# Shaping a nanobody against a restriction-modification specificity domain

A glutamate sits in a loop of the target, its negative charge facing the CDR1 and CDR3 loops of a designed nanobody. The target is a type I restriction modification DNA specificity domain-containing protein.

Target sequence: MTLKNYKTAKITEVADILGRPKKGTIYPEGCIGIQVSASKGETIYLDYDQEVDSKYVVVRPRGIIPYYLHLIVQRSMPVFLHRYRQGLNISAHDIRHMDITYHLDNEIQAHIALLMRTMEGKKE

Starting nanobody: EVQLVESGGGLVQAGGSLRLSCVASGIKIRSAAMAWYRQPPGNERDWVATIDSVDTFYADSVKGRFTVSRDNAKNTLYLQMNSLEPEDTATYYCWDYNRNIWGQGTLVTVSS

Predicted structure:
Amino acid sequence: MTLKNYKTAKITEVADILGRPKKGTIYPEGCIGIQVSASKGETIYLDYDQEVDSKYVVVRPRGIIPYYLHLIVQRSMPVFLHRYRQGLNISAHDIRHMDITYHLDNEIQAHIALLMRTMEGKKE
Amino acid sequence: EVQLVESGGGLVQAGGSLRLSCVASGIKIRSAAMAWYRQPPGNERDWVATIDSVDTFYADSVKGRFTVSRDNAKNTLYLQMNSLEPEDTATYYCWDYNRNIWGQGTLVTVSS
């Protein structure tokens, strides 16, 4: 008998919320930026160590495959914006309240991440 | 340009061990998100393990037997494979997760 292999939880269960970027700070590959200023729900995934634009809050995945978390956050943004955006902005603090639903099985996470990375077809 | 080259494959008896290497050029491996995949003969590529700057992750079929690691000085990713089983027979590939670059693969054959 198989139990359900997914969970709904706050993003903080699988990510550290690093806040708005500090000037001059390099954030590591695998972090996610969530647009909080003039937000249309944009998220970015850091493909390399880099500075991050001040319009984002940075989160660092923990215990979850990072690109998979990026996909989950993207999926959650419309509901999150509807509930938390005031005008065009989201409070950086409110990121902690984001509900996410994700597969617990790392093999499924890895499979989804591989599919989405290869289907993007984009070259940098 | 990023290039990845796997080595260390070969023929090994069940219960044995091998260490695979993946040498990278064109990137610094120290913070790269990297993975090992394997393709058994006649089958699709299966996920084996992922390493990033924070965590390592393993498929259930290899947990406790395989260990992924890296040597930053040699810009090399490793896969230590212990307690090998015939089901581990496959071509093993390393993958640069974020740049979507694959190596050419190294064959591992586990005989009973």
């Amino acid at each position: 008998m198989t139990l359900k292999n997914y969970k709904t939880a706050k993003i903080t269960e699988v990510a550290d919320i690093l806040g708005r970027p500090k000037k001059g700070t390099i954030y590591p590959e695998g972090c996610i930026g969530i647009q909080v200023s003039a937000s249309k729900g944009e998220t970015i995934y850091l493909d390399y160590d880099q500075e991050v634009d001040s319009k984002y809050v940075v989160v660092r995945p923990r215990g979850i495959i990072p690109y998979y978390l990026h996909l989950i956050v993207q999926r959650s943004m419309p509901v999150f914006l509807h509930r938390y955006r005031q005008g065009l902005n989201i409070s950086a603090h409110d990121i902690r309240h984001m509900d996410i639903t994700y597969h617990l099985d790392n093999e499924i996470q890895a499979h989804i991440a591989l599919l989405m990375r290869t289907m993007e077809g984009k070259k940098e | 340009e990023v290039q990845l080259v796997e080595s260390g494959g070969g023929l090994v008896q069940a219960g044995g061990s091998l260490r695979l290497s993946c040498v990278a050029s064109g990137i610094k491996i120290r913070s790269a998100a990297m993975a090992w995949y394997r393709q058994p003969p006649g089958n699709e590529r299966d996920w084996v393990a992922t390493i990033d700057s924070v965590d390592t992750f393993y498929a259930d079929s290899v947990k406790g037997r395989f260990t992924v690691s890296r040597d930053n000085a040699k810009n090399t990713l490793y896969l230590q494979m212990n307690s090998l089983e015939p089901e581990d027979t496959a071509t093993y590939y390393c993958w640069d997760y974020n740049r979507n670059i694959w190596g050419q693969g190294t064959l591992v054959t586990v005989s009973s």

Nothing here has been tested in a lab, so every structure and every change in binding is a computed prediction. Numbering runs sequentially along each chain, with no antibody scheme.

That glutamate is E29. At the start, it forms a salt bridge with the binder's R99 and hydrogen bonds with N98 and the backbone of A33. The binder's CDR2 lies along the target from R60 to P66, while its framework aromatics Y37, W47 and W102 rest on a target helix carrying A110 and L114.

In each round, a script makes a pair of replacements in the template, meaning the best nanobody so far.

## CDR1 and CDR2 against the target's loops

Is binding enhanced by A32S with F57L? No, it is predicted to be greatly diminished. In the template, A32 of CDR1 only grazes the target's E29, while F57 of CDR2 lies against the target's G63, I64, I65 and N106. The variant cannot be placed reliably, so its contacts are unknown. Leucine is hydrophobic too, but may not cover that surface as a flat ring does.

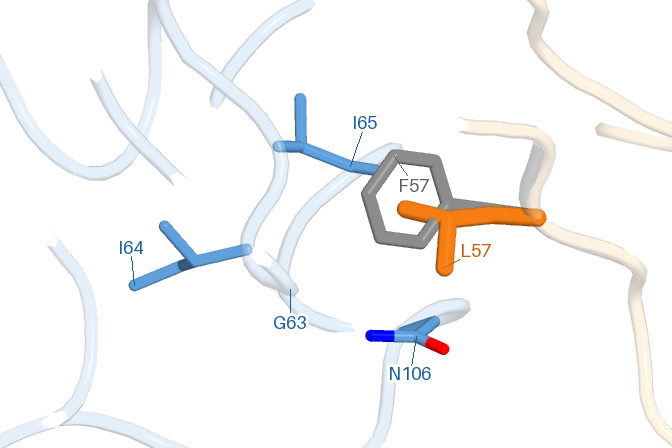
F57L overlaid on the template's pose, with the old side chain in gray, the new one in orange, and target residues G63, I64, I65 and N106 in blue. In every panel, a dashed line is a polar contact in that particular model; the discussion ignores those that don't recur across predictions.

Up, down or flat: where do D55Y and A59L take binding? Far down, by prediction. Both sit in CDR2, where D55 hydrogen-bonds to the backbone of the target's G63 and A59 just reaches the target's E107. No dependable pose emerges. A bulky tyrosine would plausibly struggle to reproduce a bond made by a short aspartate.

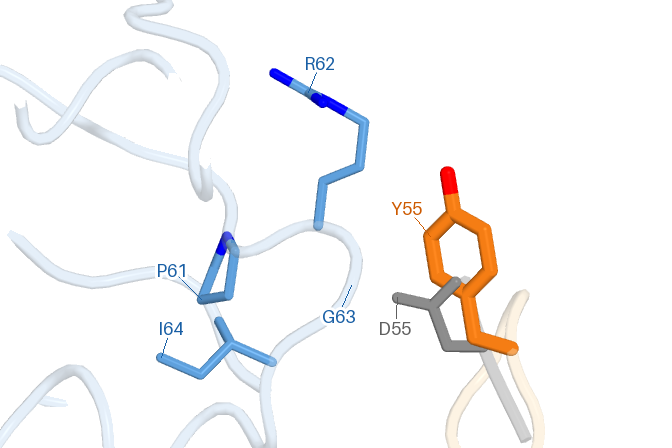
D55Y superimposed on the template's pose, beside target residues P61 to I64.

Does A32V with F57G make a tighter or a looser binder than the template? Much looser, the prediction says, with no settled pose. Glycine removes the whole side chain that covers the target's G63 to I65, a likely cost, though the branched valine in CDR1 could also contribute.

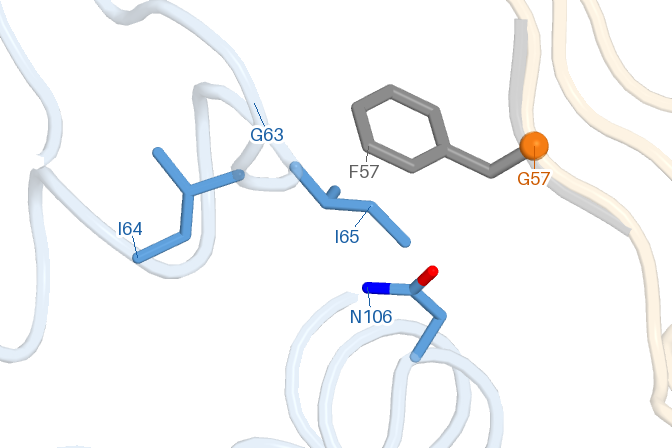
F57G laid onto the template's pose, with target residues G63, I64, I65 and N106.

True or false: A33S with S53G changes binding very little. False; predicted binding deteriorates sharply. The template's A33 bonds to the target's E29 through its backbone, which serine also has, and S53 in CDR2 merely brushes the target's P28 and E29. The variant's position is uncertain, and these contacts do not explain the drop.

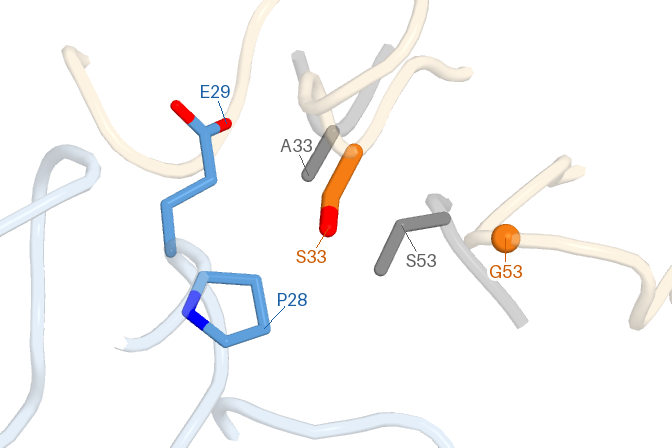
A33S and S53G near target residues P28 and E29.

Suppose D55N and F57S enter the binder. What happens to binding? It is expected to weaken greatly, and no convincing complex forms. Asparagine keeps the shape of D55 without its charge, while serine puts a small polar group where F57 meets the target's isoleucines. Either could loosen the hold of CDR2.

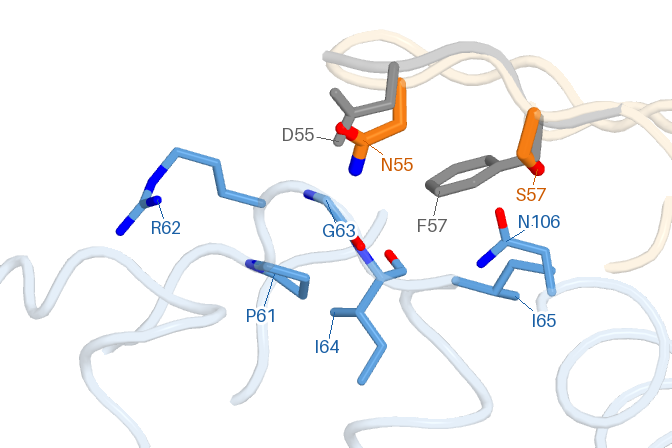
F57S and D55N on the template's pose, facing target residues P61 to I65 and N106.

Do S31T and V54G enhance binding? No, computed binding is much diminished. In the template, S31 of CDR1 hydrogen-bonds to the target's D49, and V54 of CDR2 leans on the target's R60. Without a trustworthy pose, we can only suspect that threonine's extra methyl is awkward or that glycine gives up useful packing.

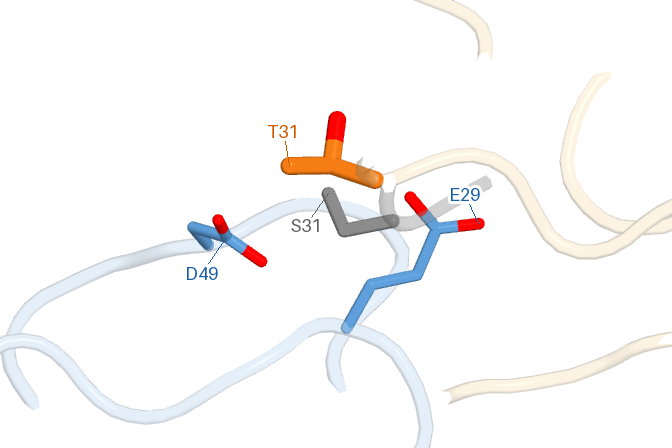
S31T overlaid on the template's pose, near target residues E29 and D49.

Does binding go up, go down or stay flat with A33S and M34L? Up, in the prediction, and this variant becomes the template. The binder's S33 keeps the backbone bond to the target's E29, and its CDR1 neighbor 34 has no lasting target contact as methionine or leucine.

The differences appear elsewhere. The binder's V54 now meets the target's R62, its D96 comes near the like-charged E29, and its Y97 loses packing against the target's I65 and A113. That mixed exchange does not explain the gain. A subtle reseating of CDR1 is possible, but neither replacement can claim the credit alone.

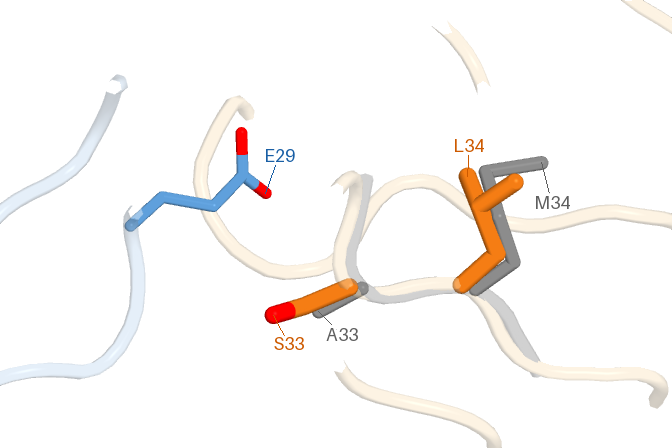
A33S and M34L, shown with the target's E29.

Against this new template, is the S31L and S33G variant tighter or looser? It is modelled as far looser, with no clear placement. Leucine has no hydroxyl to offer the target's D49. Glycine could still bond to the target's E29 through its backbone, but may leave CDR1 too flexible.

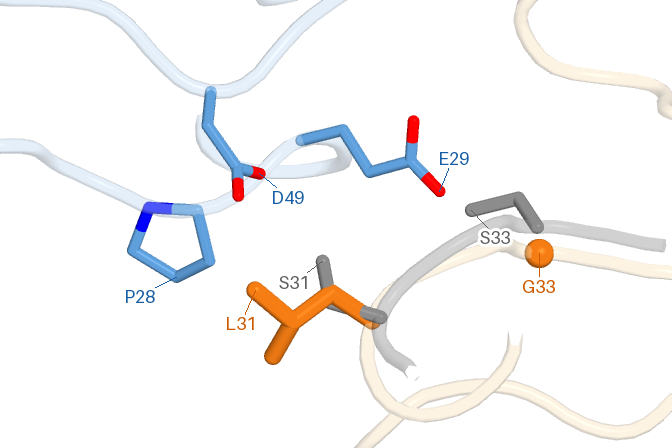
S31L and S33G beside target residues P28, E29 and D49.

## CDR3 and the loops around the acidic patch

True or false: S53G with N100K leaves binding about the same. False; it deteriorates badly in the prediction, and the pose is unresolved. Both positions are peripheral, with S53 skimming the target's P28 and E29, and N100 of CDR3 skimming its R117 and G121. S53G has now appeared in two losing pairs, hinting that serine helps shape CDR2.

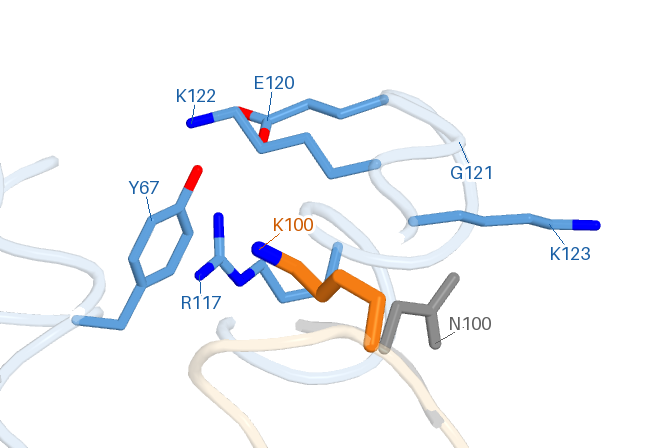
N100K laid onto the template's pose, among target residues Y67, R117 and E120 to K123.

What would happen if the binder carried F57H and N98K? Binding would be expected to weaken severely. The template's N98 is a hub in CDR3, hydrogen-bonding to the target's E29 and Y45, resting against Y45 and D47, and using its backbone to bond to R117. Lysine suits the local charge but may be too long for this network, and histidine makes the ring at 57 more polar. There is no reliable pose to separate these ideas.

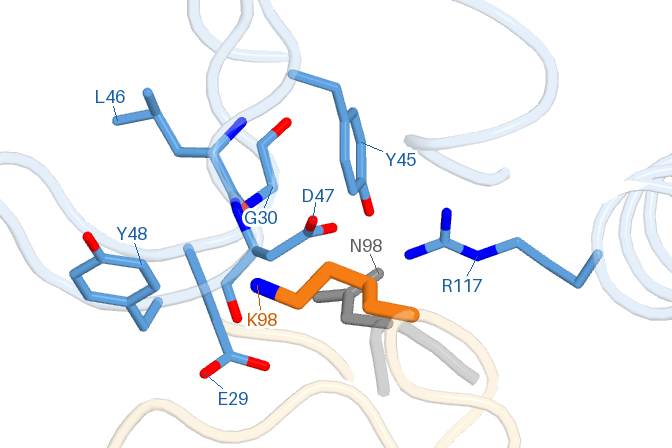
N98K on the template's pose, with target residues including E29, Y45, D47 and R117.

Is binding enhanced by S31H with S33A? No, it is predicted to be diminished, though less drastically than in the earlier losses. H31 keeps the hydrogen bond to the target's D49 and adds packing against P28 and D49, while the restored A33 keeps its backbone bond to E29. Added contact evidently need not help. The cost could lie in accommodating histidine or in giving up serine 33.

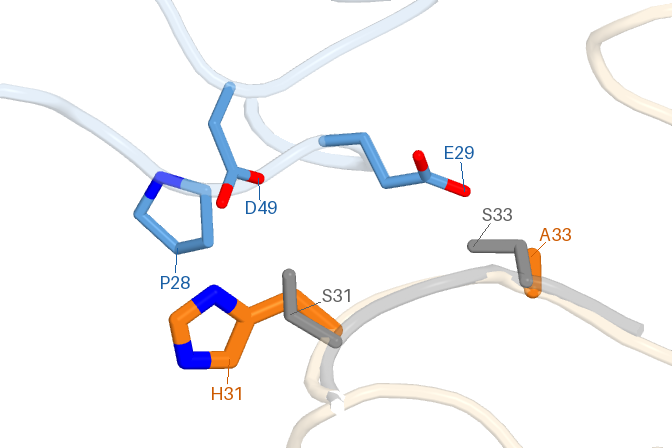
S31H and S33A next to target residues P28, E29 and D49.

Up, down or flat for A32K with F57M? Steeply down, as computed. K32 now presses against the target's E29 and forms a salt bridge with D49, which looks attractive. M57 still covers the target's G63 to I65 but no longer reaches N106, and the binder's D52 comes away from the target's P66. The losses around CDR2 may outweigh the new bridge, or lysine may itself disturb the fit.

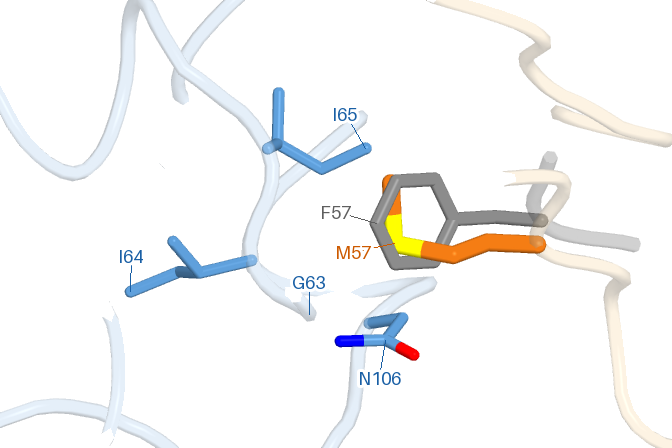
F57M with target residues G63, I64, I65 and N106.

Do S31A and Y97K tighten or loosen binding relative to the template? They are predicted to loosen it greatly, leaving no credible pose. Alanine lacks the hydroxyl that bonds to the target's D49. In CDR3, the template's Y97 lies against the target's Y67 and bonds through its backbone to R117, so lysine would replace an aromatic surface with a positive charge near an arginine.

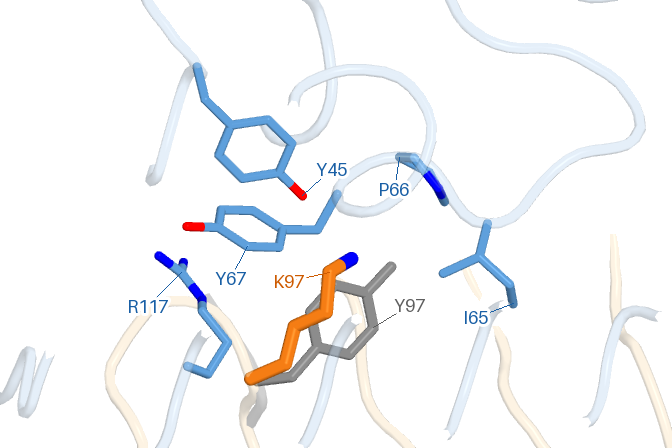
Y97K superimposed on the template's pose, with target residues Y45, I65, P66, Y67 and R117.

True or false: S53G with N100Q makes little difference. False; modelled binding falls a long way, and the binder finds no definite position. Glutamine only lengthens the amide side chain at a marginal contact. Suspicion again falls on a more flexible CDR2 with glycine 53, although no variant isolates it.

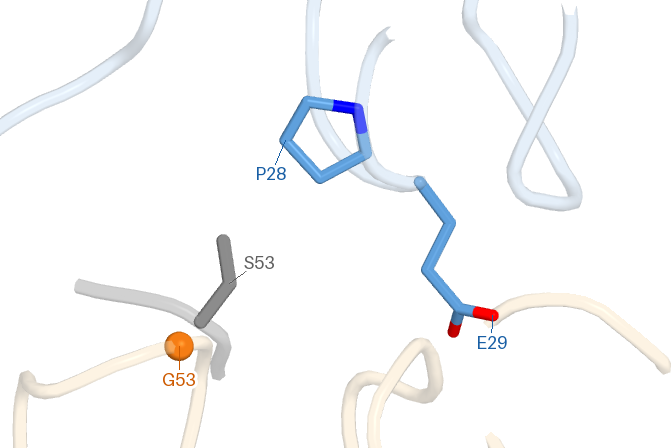
S53G overlaid on the template's pose, near target residues P28 and E29.

## The target's helix and the loop beside it

Suppose the binder takes F57V and W95K. How does binding respond? It is expected to weaken greatly. W95 in CDR3 spreads over the target's L114 and R117, much as F57 spreads over the target's G63 to I65. The variant cannot be positioned with confidence, plausibly because a short valine and a charged lysine are poor substitutes for broad rings.

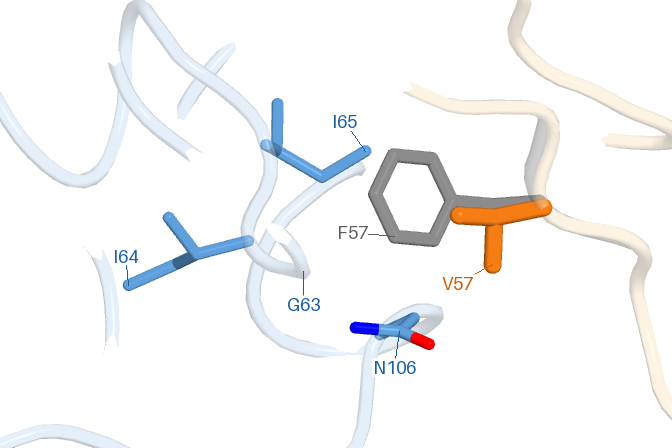
F57V on the template's pose, facing target residues G63, I64, I65 and N106.

Do D52A and N100K enhance binding? Yes, predicted binding is enhanced, and both replacements join the template. A52 in CDR2 still touches the target's P66, now without a charge beside that nonpolar ring. K100 lies along the target's R117 and forms a salt bridge with E120, which may offset its closeness to the arginine's positive charge.

Elsewhere, the binder's W95 trades the target's R117 for T118, D55 gains packing on R62, Y97 regains A113, and T50 loses I65. N100K was also part of a losing pair with S53G, so its value cannot be judged apart from its partner.

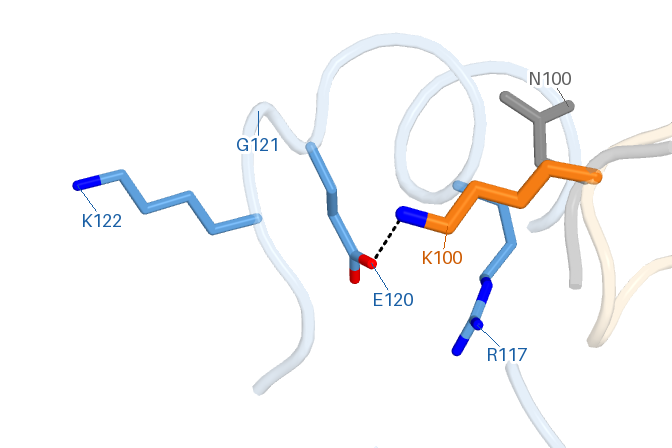
N100K with target residues R117, E120, G121 and K122.

Do D55A and F57W send binding up or down, or leave it flat? Far down from the updated template, by prediction, with no secure pose. Alanine cannot make the side-chain bond to the target's G63 backbone and offers less surface to R62. Tryptophan keeps position 57 aromatic but may be too large.

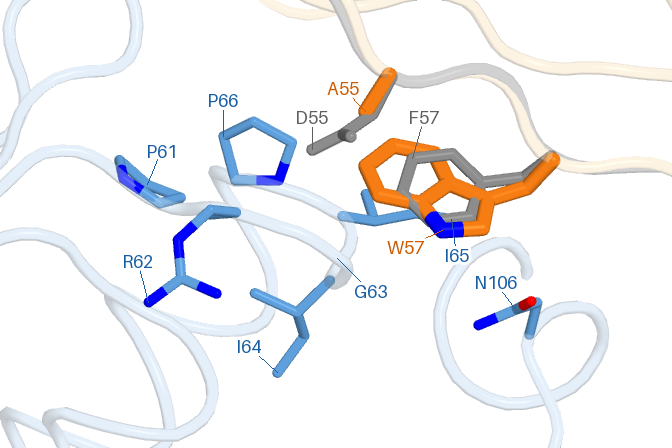
F57W and D55A laid onto the template's pose, along target residues P61 to P66 and N106.

Is the D55S and F57T variant tighter or looser than the template? Much looser in the prediction, and its placement is again uncertain. Serine may fall short of the target's G63 backbone, and threonine offers the neighboring isoleucines little of phenylalanine's hydrophobic surface.

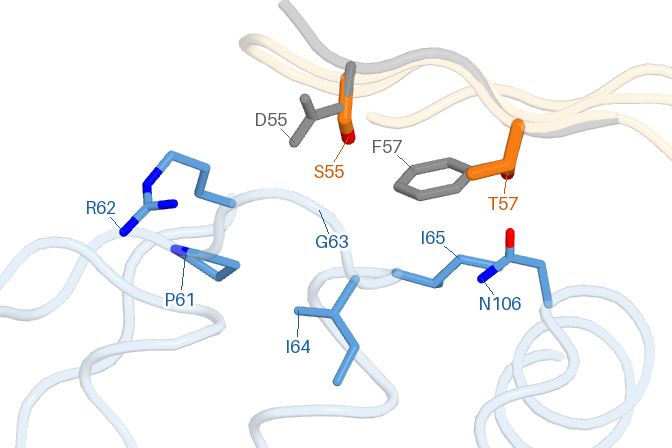
F57T and D55S on the template's pose, with target residues P61 to I65 and N106.

## What this target wants from a binder

The best design carries A33S, M34L, D52A and N100K. It is predicted to bind far better than the starting nanobody, with a confidently modelled interface.

Final sequence: EVQLVESGGGLVQAGGSLRLSCVASGIKIRSASLAWYRQPPGNERDWVATIASVDTFYADSVKGRFTVSRDNAKNTLYLQMNSLEPEDTATYYCWDYNRKIWGQGTLVTVSS

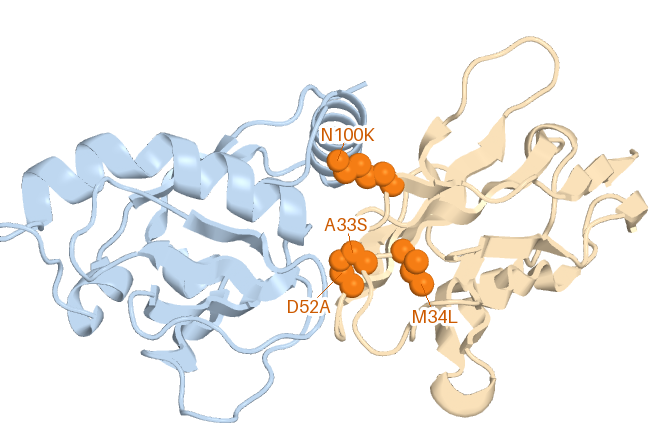
The whole final complex, with the target in pale blue, the binder in pale orange, and side chains that differ from the start as orange spheres.

Along the target's R62 to P66 stretch, the predictions favor a binder with phenylalanine at 57 for packing and aspartate at 55 for the backbone hydrogen bond. Every pair that alters either fares far worse, even with another ring at 57, though neither is ever replaced alone.

At the target's acidic patch of E29, D47 and D49, the favored binder has well-fitted polar groups: a small hydroxyl at 31, an amide at 98 and an arginine at 99. On the target's helix it keeps broad aromatics, namely W95 and Y97 from CDR3 and the untested Y37, W47 and W102 from the framework.

The predicted gains come in pairs around this core: serine 33 with leucine 34, and a small nonpolar residue at 52 with a lysine at 100 that reaches the target's E120. The predictions argue against glycine in CDR1 or CDR2, against lysine at 95, 97 or 98, and against trading established aromatic packing for a promising new salt bridge.